Scientist: The target is 4a-hydroxytetrahydrobiopterin dehydratase from Paenibacillus: MQFMEEELREQVSKLEGWKLEQDTLVRKYMFNEYMKGIAFVDEVAAISEAFEHHPHITVDYKTVFLRLSAAEEEGLTALDIRQAHEFNEAFEKNR

The starting antibody Fv is: VH: QVQLVQSGAEVKKPGASVKVSCKAFGYTFTGHIIHWVRQAPGQGLEWVGWILPLGGVTRYAQKFQGRVTMTRDTSISTAYMELSRLRSDDTAVYYCARMIEIDNPPEKDYWGQGTMVTVSS VL: DIQMTQSPSSVSASVGDRVTIACQASQSVIYFLNWYQQRPGKAPQLLIYKASSLYSGVPSRFSGSGSGTDFTLTINSLQPEDFATYYCQQLVHGPWTFGGGTKLEIK

The two are predicted to dock like this:
């Protein structure tokens, strides 16, 4: 189920650190240790497999960028919001 | 047929630990989150945490953080919940469940039969 | 944490009655809300998911509505097997909190 534009902006505003770029949710995560970032990526991967919805993951040394893009025809969904919450929890666990 | 089968009832003293098992049948164990929920006698449902067997990823309610440990053994498709430093108010039925996560087909909800844990002096 | 408040905590009704049960979230849960039925001595059983979607095998006399913070479970034409306790649960983010429950008793 797709969001109305107004509702989507409200839900994104509640996601710590996430921004909306067109139909893409993006967040940067910064770590004090490289291997903490890698552990975070491993957890993100496991969550993504279970949800069958995979972000674009970029690791730039101690910084990890996640991008969740909408399916071409469907836009961002409540699942994307739910999943972004799980990624934030993964960050708290591994920071 | 999907089924979650839990270990039997436990009676414990305050200060002890309990480990409840939840064996999954009829689906790919590693691919689905297993939730743990408890219910004290005459009370409502309380979420304890979940484990994703793939990767062993866990989440715990803050109330249980530091006392609960969720693990799994993928070779026997079994999840475990261990609760330590038991108190009398931990007396409850403990359920494992595979819940419908929003927009996650197939649309299947399964609960174990429950495990009664009694903590008494 | 998202607080889930159910009302009423109990209700007495007769076979054939229409009953509504309310669930209010302390902040928006969008439509990530499930309704469960629990009979004494049994595990909960899913009735409604995504606020308004009827789970497979659940009679059509059950319906759910609402979004955001205010949700309603409706049971039309109560049957004897419907006397149970009902719970809502939010699934937008952890902890995945439940409402306090509504006990539906025979009058």

How does it sit?

Colleague: Mostly against helices. H: and L: mark the heavy and light chains, each numbered sequentially; unprefixed residues are the target's. CDR-H2 covers Ala46 and Ala50 and reaches Glu43 and Glu86. CDR-H3 and CDR-L3 meet at Arg82, while CDR-L1 lies against Gln11 and Ala78. All structures and outcomes here are computed, without experimental confirmation.

Scientist: H:Leu52, in CDR-H2, rests on Ala46 and Ala50. Is H:L52S a tighter or looser binder?

Colleague: Looser, by prediction. Serine makes no steady contact and the antibody sits differently, probably because the alanines lose their hydrophobic partner.

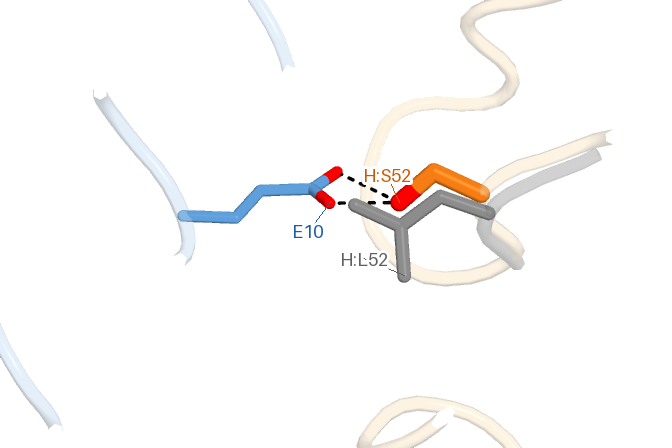
H:L52S near Glu10, with the old binder overlaid on the new pose, the old side chain gray, the new orange and the target blue. These views use one predicted model apiece and draw its polar contacts as dashes; the discussion ignores those that don't recur across predictions.

Scientist: H:Ile102 in CDR-H3 grazes Leu79, and L:His93 in CDR-L3 lies against His85. With H:I102S and L:H93K, is binding up, down or flat?

Colleague: Predicted up, making this the current lead. Both new residues keep those contacts, and L:Phe32 gains Leu79. That packing may help, but neither substitution can be credited alone.

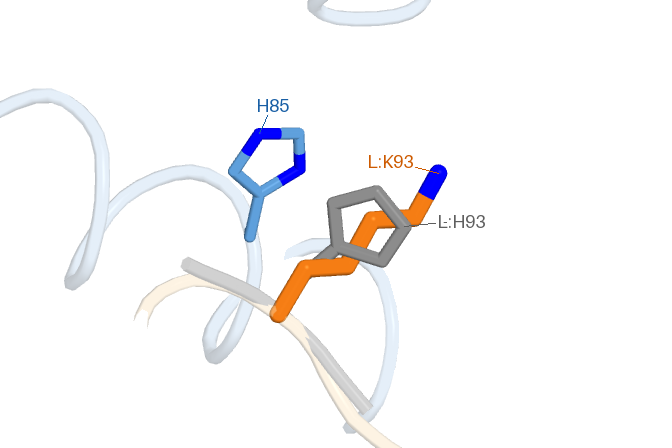
L:H93K beside His85.

Scientist: H:Ile33 in CDR-H1 touches Phe51. H:Arg59 in CDR-H2 forms salt bridges with Glu43 and Glu86, bonds to Glu86's backbone and lies against Glu89, near the like-charged Lys93. How would H:I33T with H:R59K change the interaction?

Colleague: It would be expected to weaken greatly, and no reliable pose emerges. Lysine may be unable to span arginine's partners, though threonine also offers less hydrophobic surface.

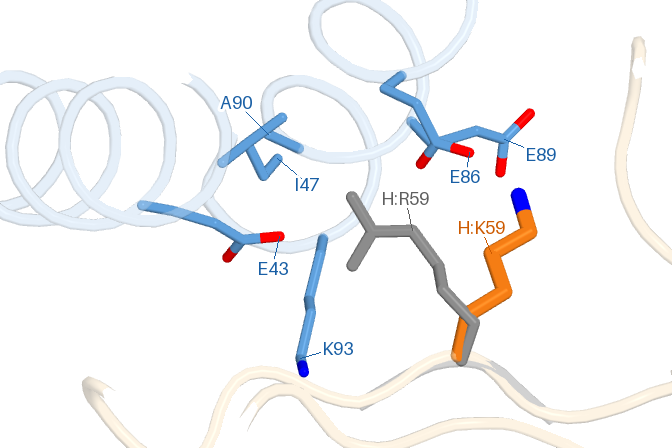
H:R59K overlaid on the earlier pose, near Glu43 and Glu86.

Scientist: H:Leu54 in CDR-H2 contacts Ala46 and Glu49. Is H:L54F tighter or looser?

Colleague: Looser, as modelled. Phenylalanine keeps only Ala46; a flat ring may fit this helix less well than branched leucine.

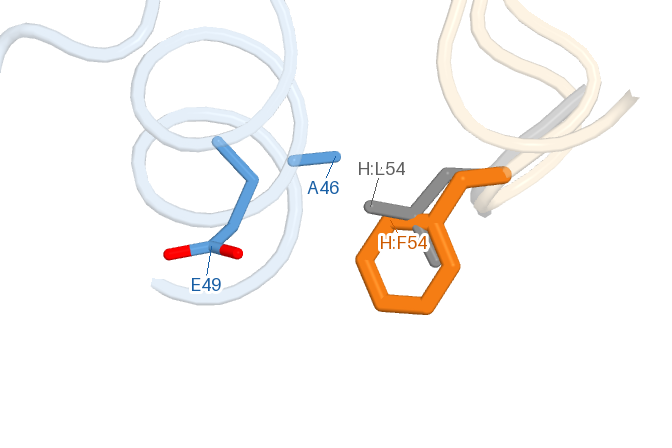
H:L54F beside Ala46 and Glu49.

Scientist: H:Arg59 bridges its two glutamates, and H:Asn104 in CDR-H3 hydrogen-bonds to Phe51's backbone. Up, down or flat for H:R59Y with H:N104I?

Colleague: Far down in the prediction, with no trustworthy placement. Tyrosine lacks the charge and isoleucine's side chain cannot hydrogen-bond, so either could be responsible.

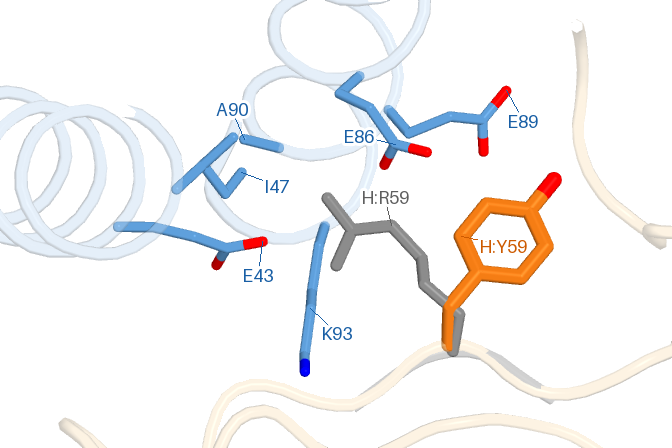
H:R59Y overlaid on the earlier pose, near Glu43 and Glu86.

Scientist: L:Trp96 in CDR-L3 leans on Arg82 and Glu86. What would L:W96Y do?

Colleague: It is predicted to strengthen binding and joins the current lead. Tyrosine hydrogen-bonds to both while still resting on Arg82, so its hydroxyl seems to suit this charged pair. H:Trp50 also gains Glu86, and L:Tyr31 bonds to Ala78's backbone.

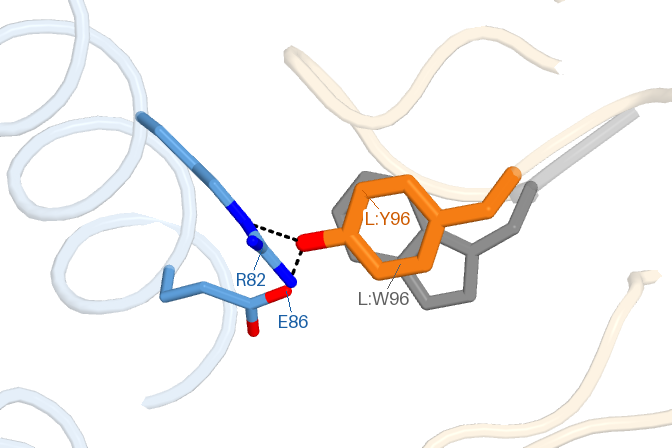
L:W96Y beside Arg82 and Glu86.

Scientist: H:Arg59 holds its salt bridges, while H:Ile100 in CDR-H3 brushes Arg82. Tighter or looser with H:R59H and H:I100Q?

Colleague: Neither; predicted affinity roughly matches the current lead, which stays. Histidine hydrogen-bonds to Glu86 and touches Glu89, while glutamine finds no stable partner. H:Trp50 gains a bond to Glu86 and H:Val57 reaches Ile47, though H:Glu101 loses its backbone bond to Arg82. The gains may offset the missing salt bridges.

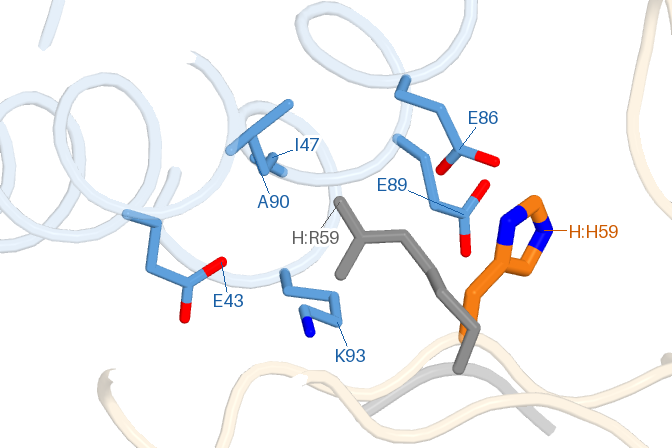
H:R59H among Glu43, Glu86 and Glu89.

Scientist: H:Ile33 now skims Ala50 and Phe51, and L:Tyr96 bonds to Arg82 and Glu86. Which way does binding go with H:I33M and L:Y96W?

Colleague: Down, by prediction. Methionine skims only Phe51. Tryptophan rests on Glu86 without either hydrogen bond, and the H:Trp50 and L:Tyr31 contacts that came with tyrosine disappear. The earlier single substitution points to the reversal as the likely cause.

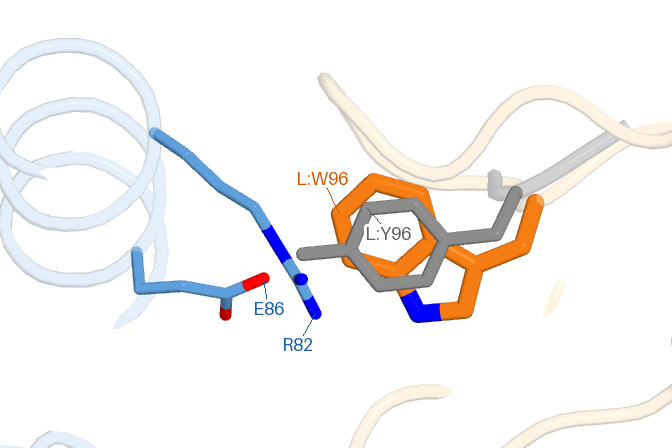
L:Y96W beside Arg82 and Glu86.

Scientist: H:Leu54 meets Ala46 and Glu49, and H:Ser102 now sits against Leu79. How would H:L54Y with H:S102F change the interaction?

Colleague: It would weaken, as computed. Phenylalanine reaches Phe51 as well as Leu79, and H:Glu101 settles against Arg82, but tyrosine loses Glu49. That echoes H:L54F, suggesting rings suit that position poorly.

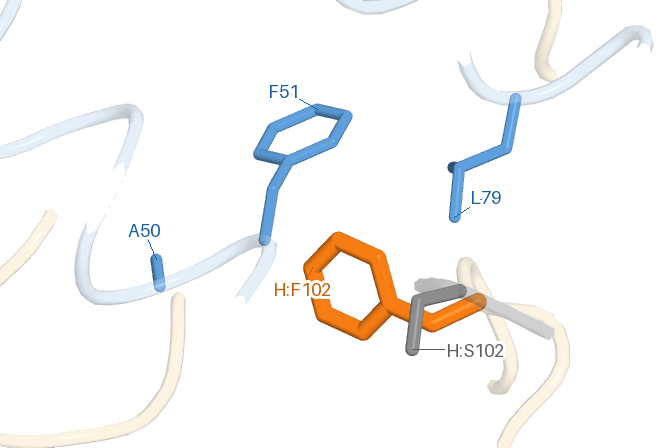
H:S102F near Ala50, Phe51 and Leu79.

Scientist: L:Tyr31 in CDR-L1 touches Met1 and Ala78, bonding to the latter's backbone. L:Val92 in CDR-L3 just reaches Ile81, Arg82 and His85. Is L:Y31D with L:V92L tighter or looser?

Colleague: Tighter in the prediction, so this becomes the current lead. Aspartate only grazes Ala78, but leucine nestles against Ala78, Ile81 and Arg82. Elsewhere, H:Ile33 gains Ala50, H:Glu101 gains Phe51 and L:Ser28 bonds to Glu7. Leucine's extra reach plausibly helps, although its effect is not isolated.

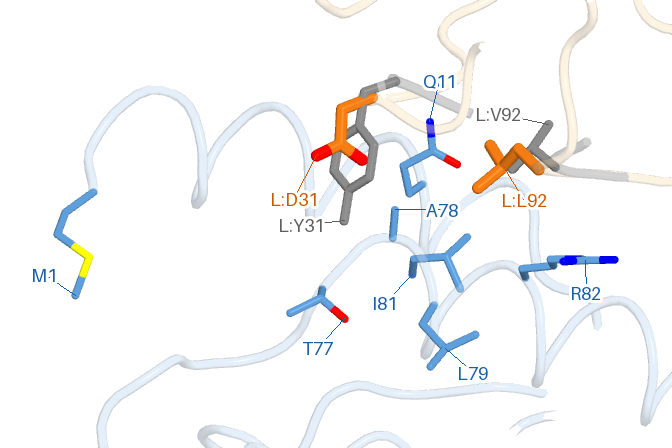
L:V92L and L:Y31D around Met1, Ala78, Ile81 and Arg82.

Scientist: L:Asp31 grazes Ala78, and L:Tyr96 links Arg82 and Glu86. Up, down or flat for L:D31L with L:Y96N?

Colleague: Sharply down, as modelled. Leucine finds Met1 and L:Leu92 adds His85, but asparagine holds nothing steadily, and H:Ile33 and H:Trp50 lose packing. Asparagine is probably too short to replace tyrosine.

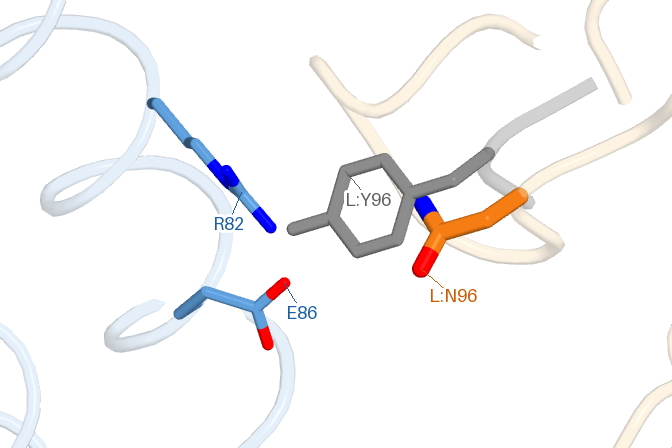
L:Y96N with Arg82 and Glu86.

Scientist: H:Asp103 in CDR-H3 brushes Thr77 and Leu79, while L:Ser28 in CDR-L1 hydrogen-bonds to Glu7 and Gln11. What would H:D103W with L:S28R do?

Colleague: They would greatly weaken predicted binding. Tryptophan lands on Lys14, Leu15, Ile81 and His85, while arginine has no lasting contact. Packing of H:Ile33 on Phe51 and L:Leu91 on Arg82 is lost. Either bulky residue might disturb the fit.

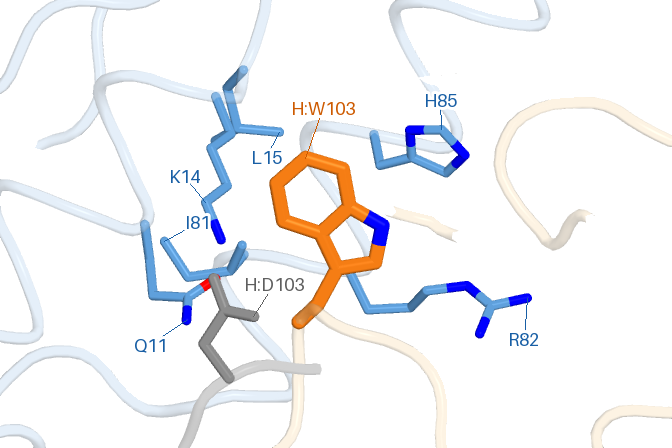
H:D103W near Lys14, Leu15, Ile81 and His85, with the old binder overlaid on the new pose.

Scientist: H:Arg59 pairs with Glu43 and Glu86. Is H:R59G alone tighter or looser?

Colleague: Much looser, by prediction. Glycine keeps no stable contact, and H:Thr58 loses a hydrogen bond to Lys93. This acidic patch apparently needs a side chain that reaches it.

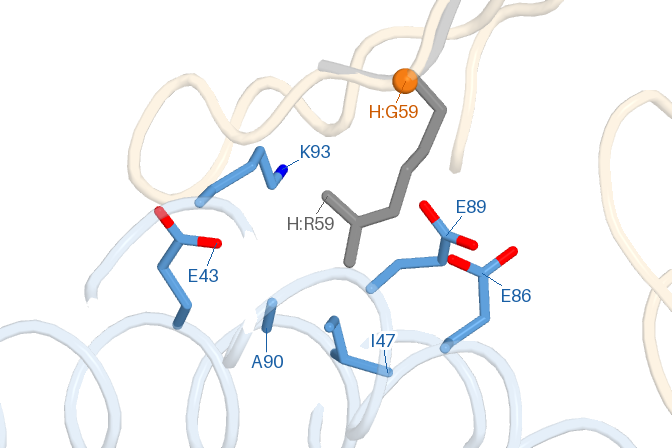
H:R59G with Glu43, Glu86 and Lys93.

Scientist: L:Leu91 in CDR-L3 holds Arg82 through packing and a backbone hydrogen bond, and H:Arg59 holds the glutamates. Which way for H:R59K with L:L91E?

Colleague: Computed binding falls steeply, leaving no dependable pose to explain why. Lysine may bridge poorly, or burying glutamate may be costly even near Arg82.

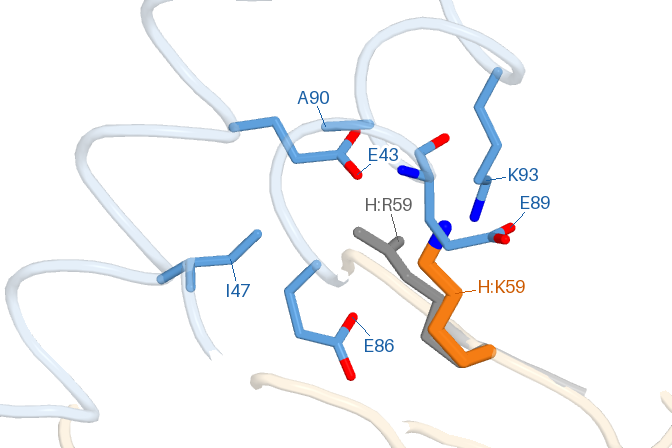
H:R59K overlaid on the earlier pose, near Glu43, Glu86 and Glu89.

Scientist: H:Val57 in CDR-H2 lies against Glu43, and H:Asp103 skims Thr77 and Leu79. How would H:V57R with H:D103Y change the interaction?

Colleague: It would be expected to weaken greatly. The placement is too uncertain to read contacts from, so crowding by the larger side chains is only a guess.

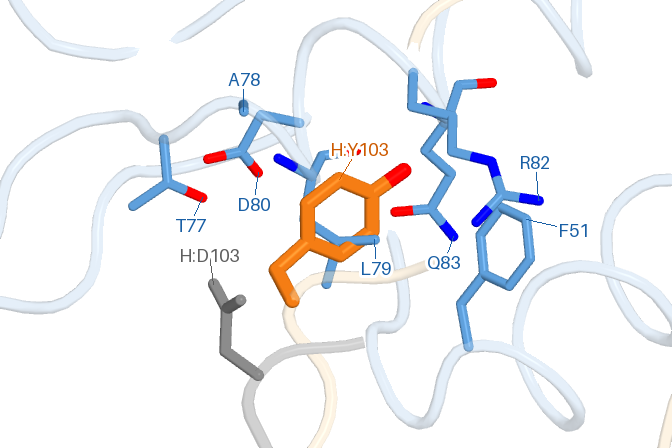
H:D103Y overlaid on the earlier pose, near Thr77 and Leu79.

Scientist: Which design ranks highest overall?

Colleague: The one carrying H:I102S, L:Y31D, L:V92L, L:H93K and L:W96Y. It has a confidently modelled interface and is predicted to bind far better than the start.

Its sequence is: VH: QVQLVQSGAEVKKPGASVKVSCKAFGYTFTGHIIHWVRQAPGQGLEWVGWILPLGGVTRYAQKFQGRVTMTRDTSISTAYMELSRLRSDDTAVYYCARMIESDNPPEKDYWGQGTMVTVSS VL: DIQMTQSPSSVSASVGDRVTIACQASQSVIDFLNWYQQRPGKAPQLLIYKASSLYSGVPSRFSGSGSGTDFTLTINSLQPEDFATYYCQQLLKGPYTFGGGTKLEIK

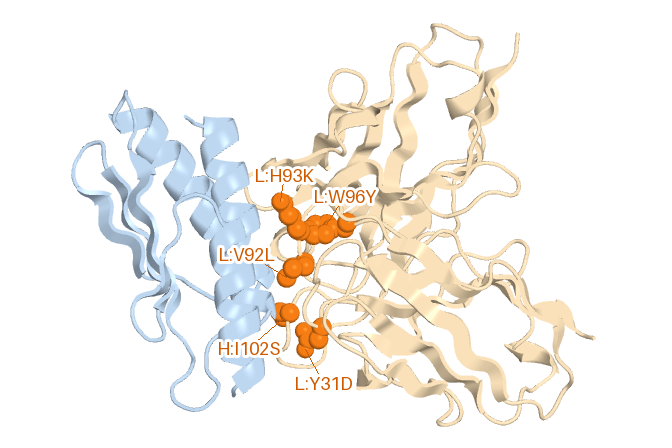
The final complex, with the target pale blue, the binder pale orange and side chains differing from the start as orange spheres.

Scientist: What does this target want from a binder?

Colleague: The predictions favor polar partners for Arg82, Glu86 and Glu43: a ring with a hydroxyl at L:Tyr96, an acid at H:Glu101 and a long, basic side chain at H:Arg59, although histidine there holds level in one paired design. Around these, they favor aliphatic packing from H:Leu52 and H:Leu54 on the Ala46 helix and from L:Leu91 and L:Leu92 around Arg82, with small, polar L:Ser28 beside Glu7 and Gln11.

They disfavor serine at H:52, aromatic rings at H:54, glycine at H:59 and tryptophan at L:96. Lysine or tyrosine at H:59, asparagine at L:96 and bulky rings at H:103 also look risky, though that evidence comes only from paired substitutions.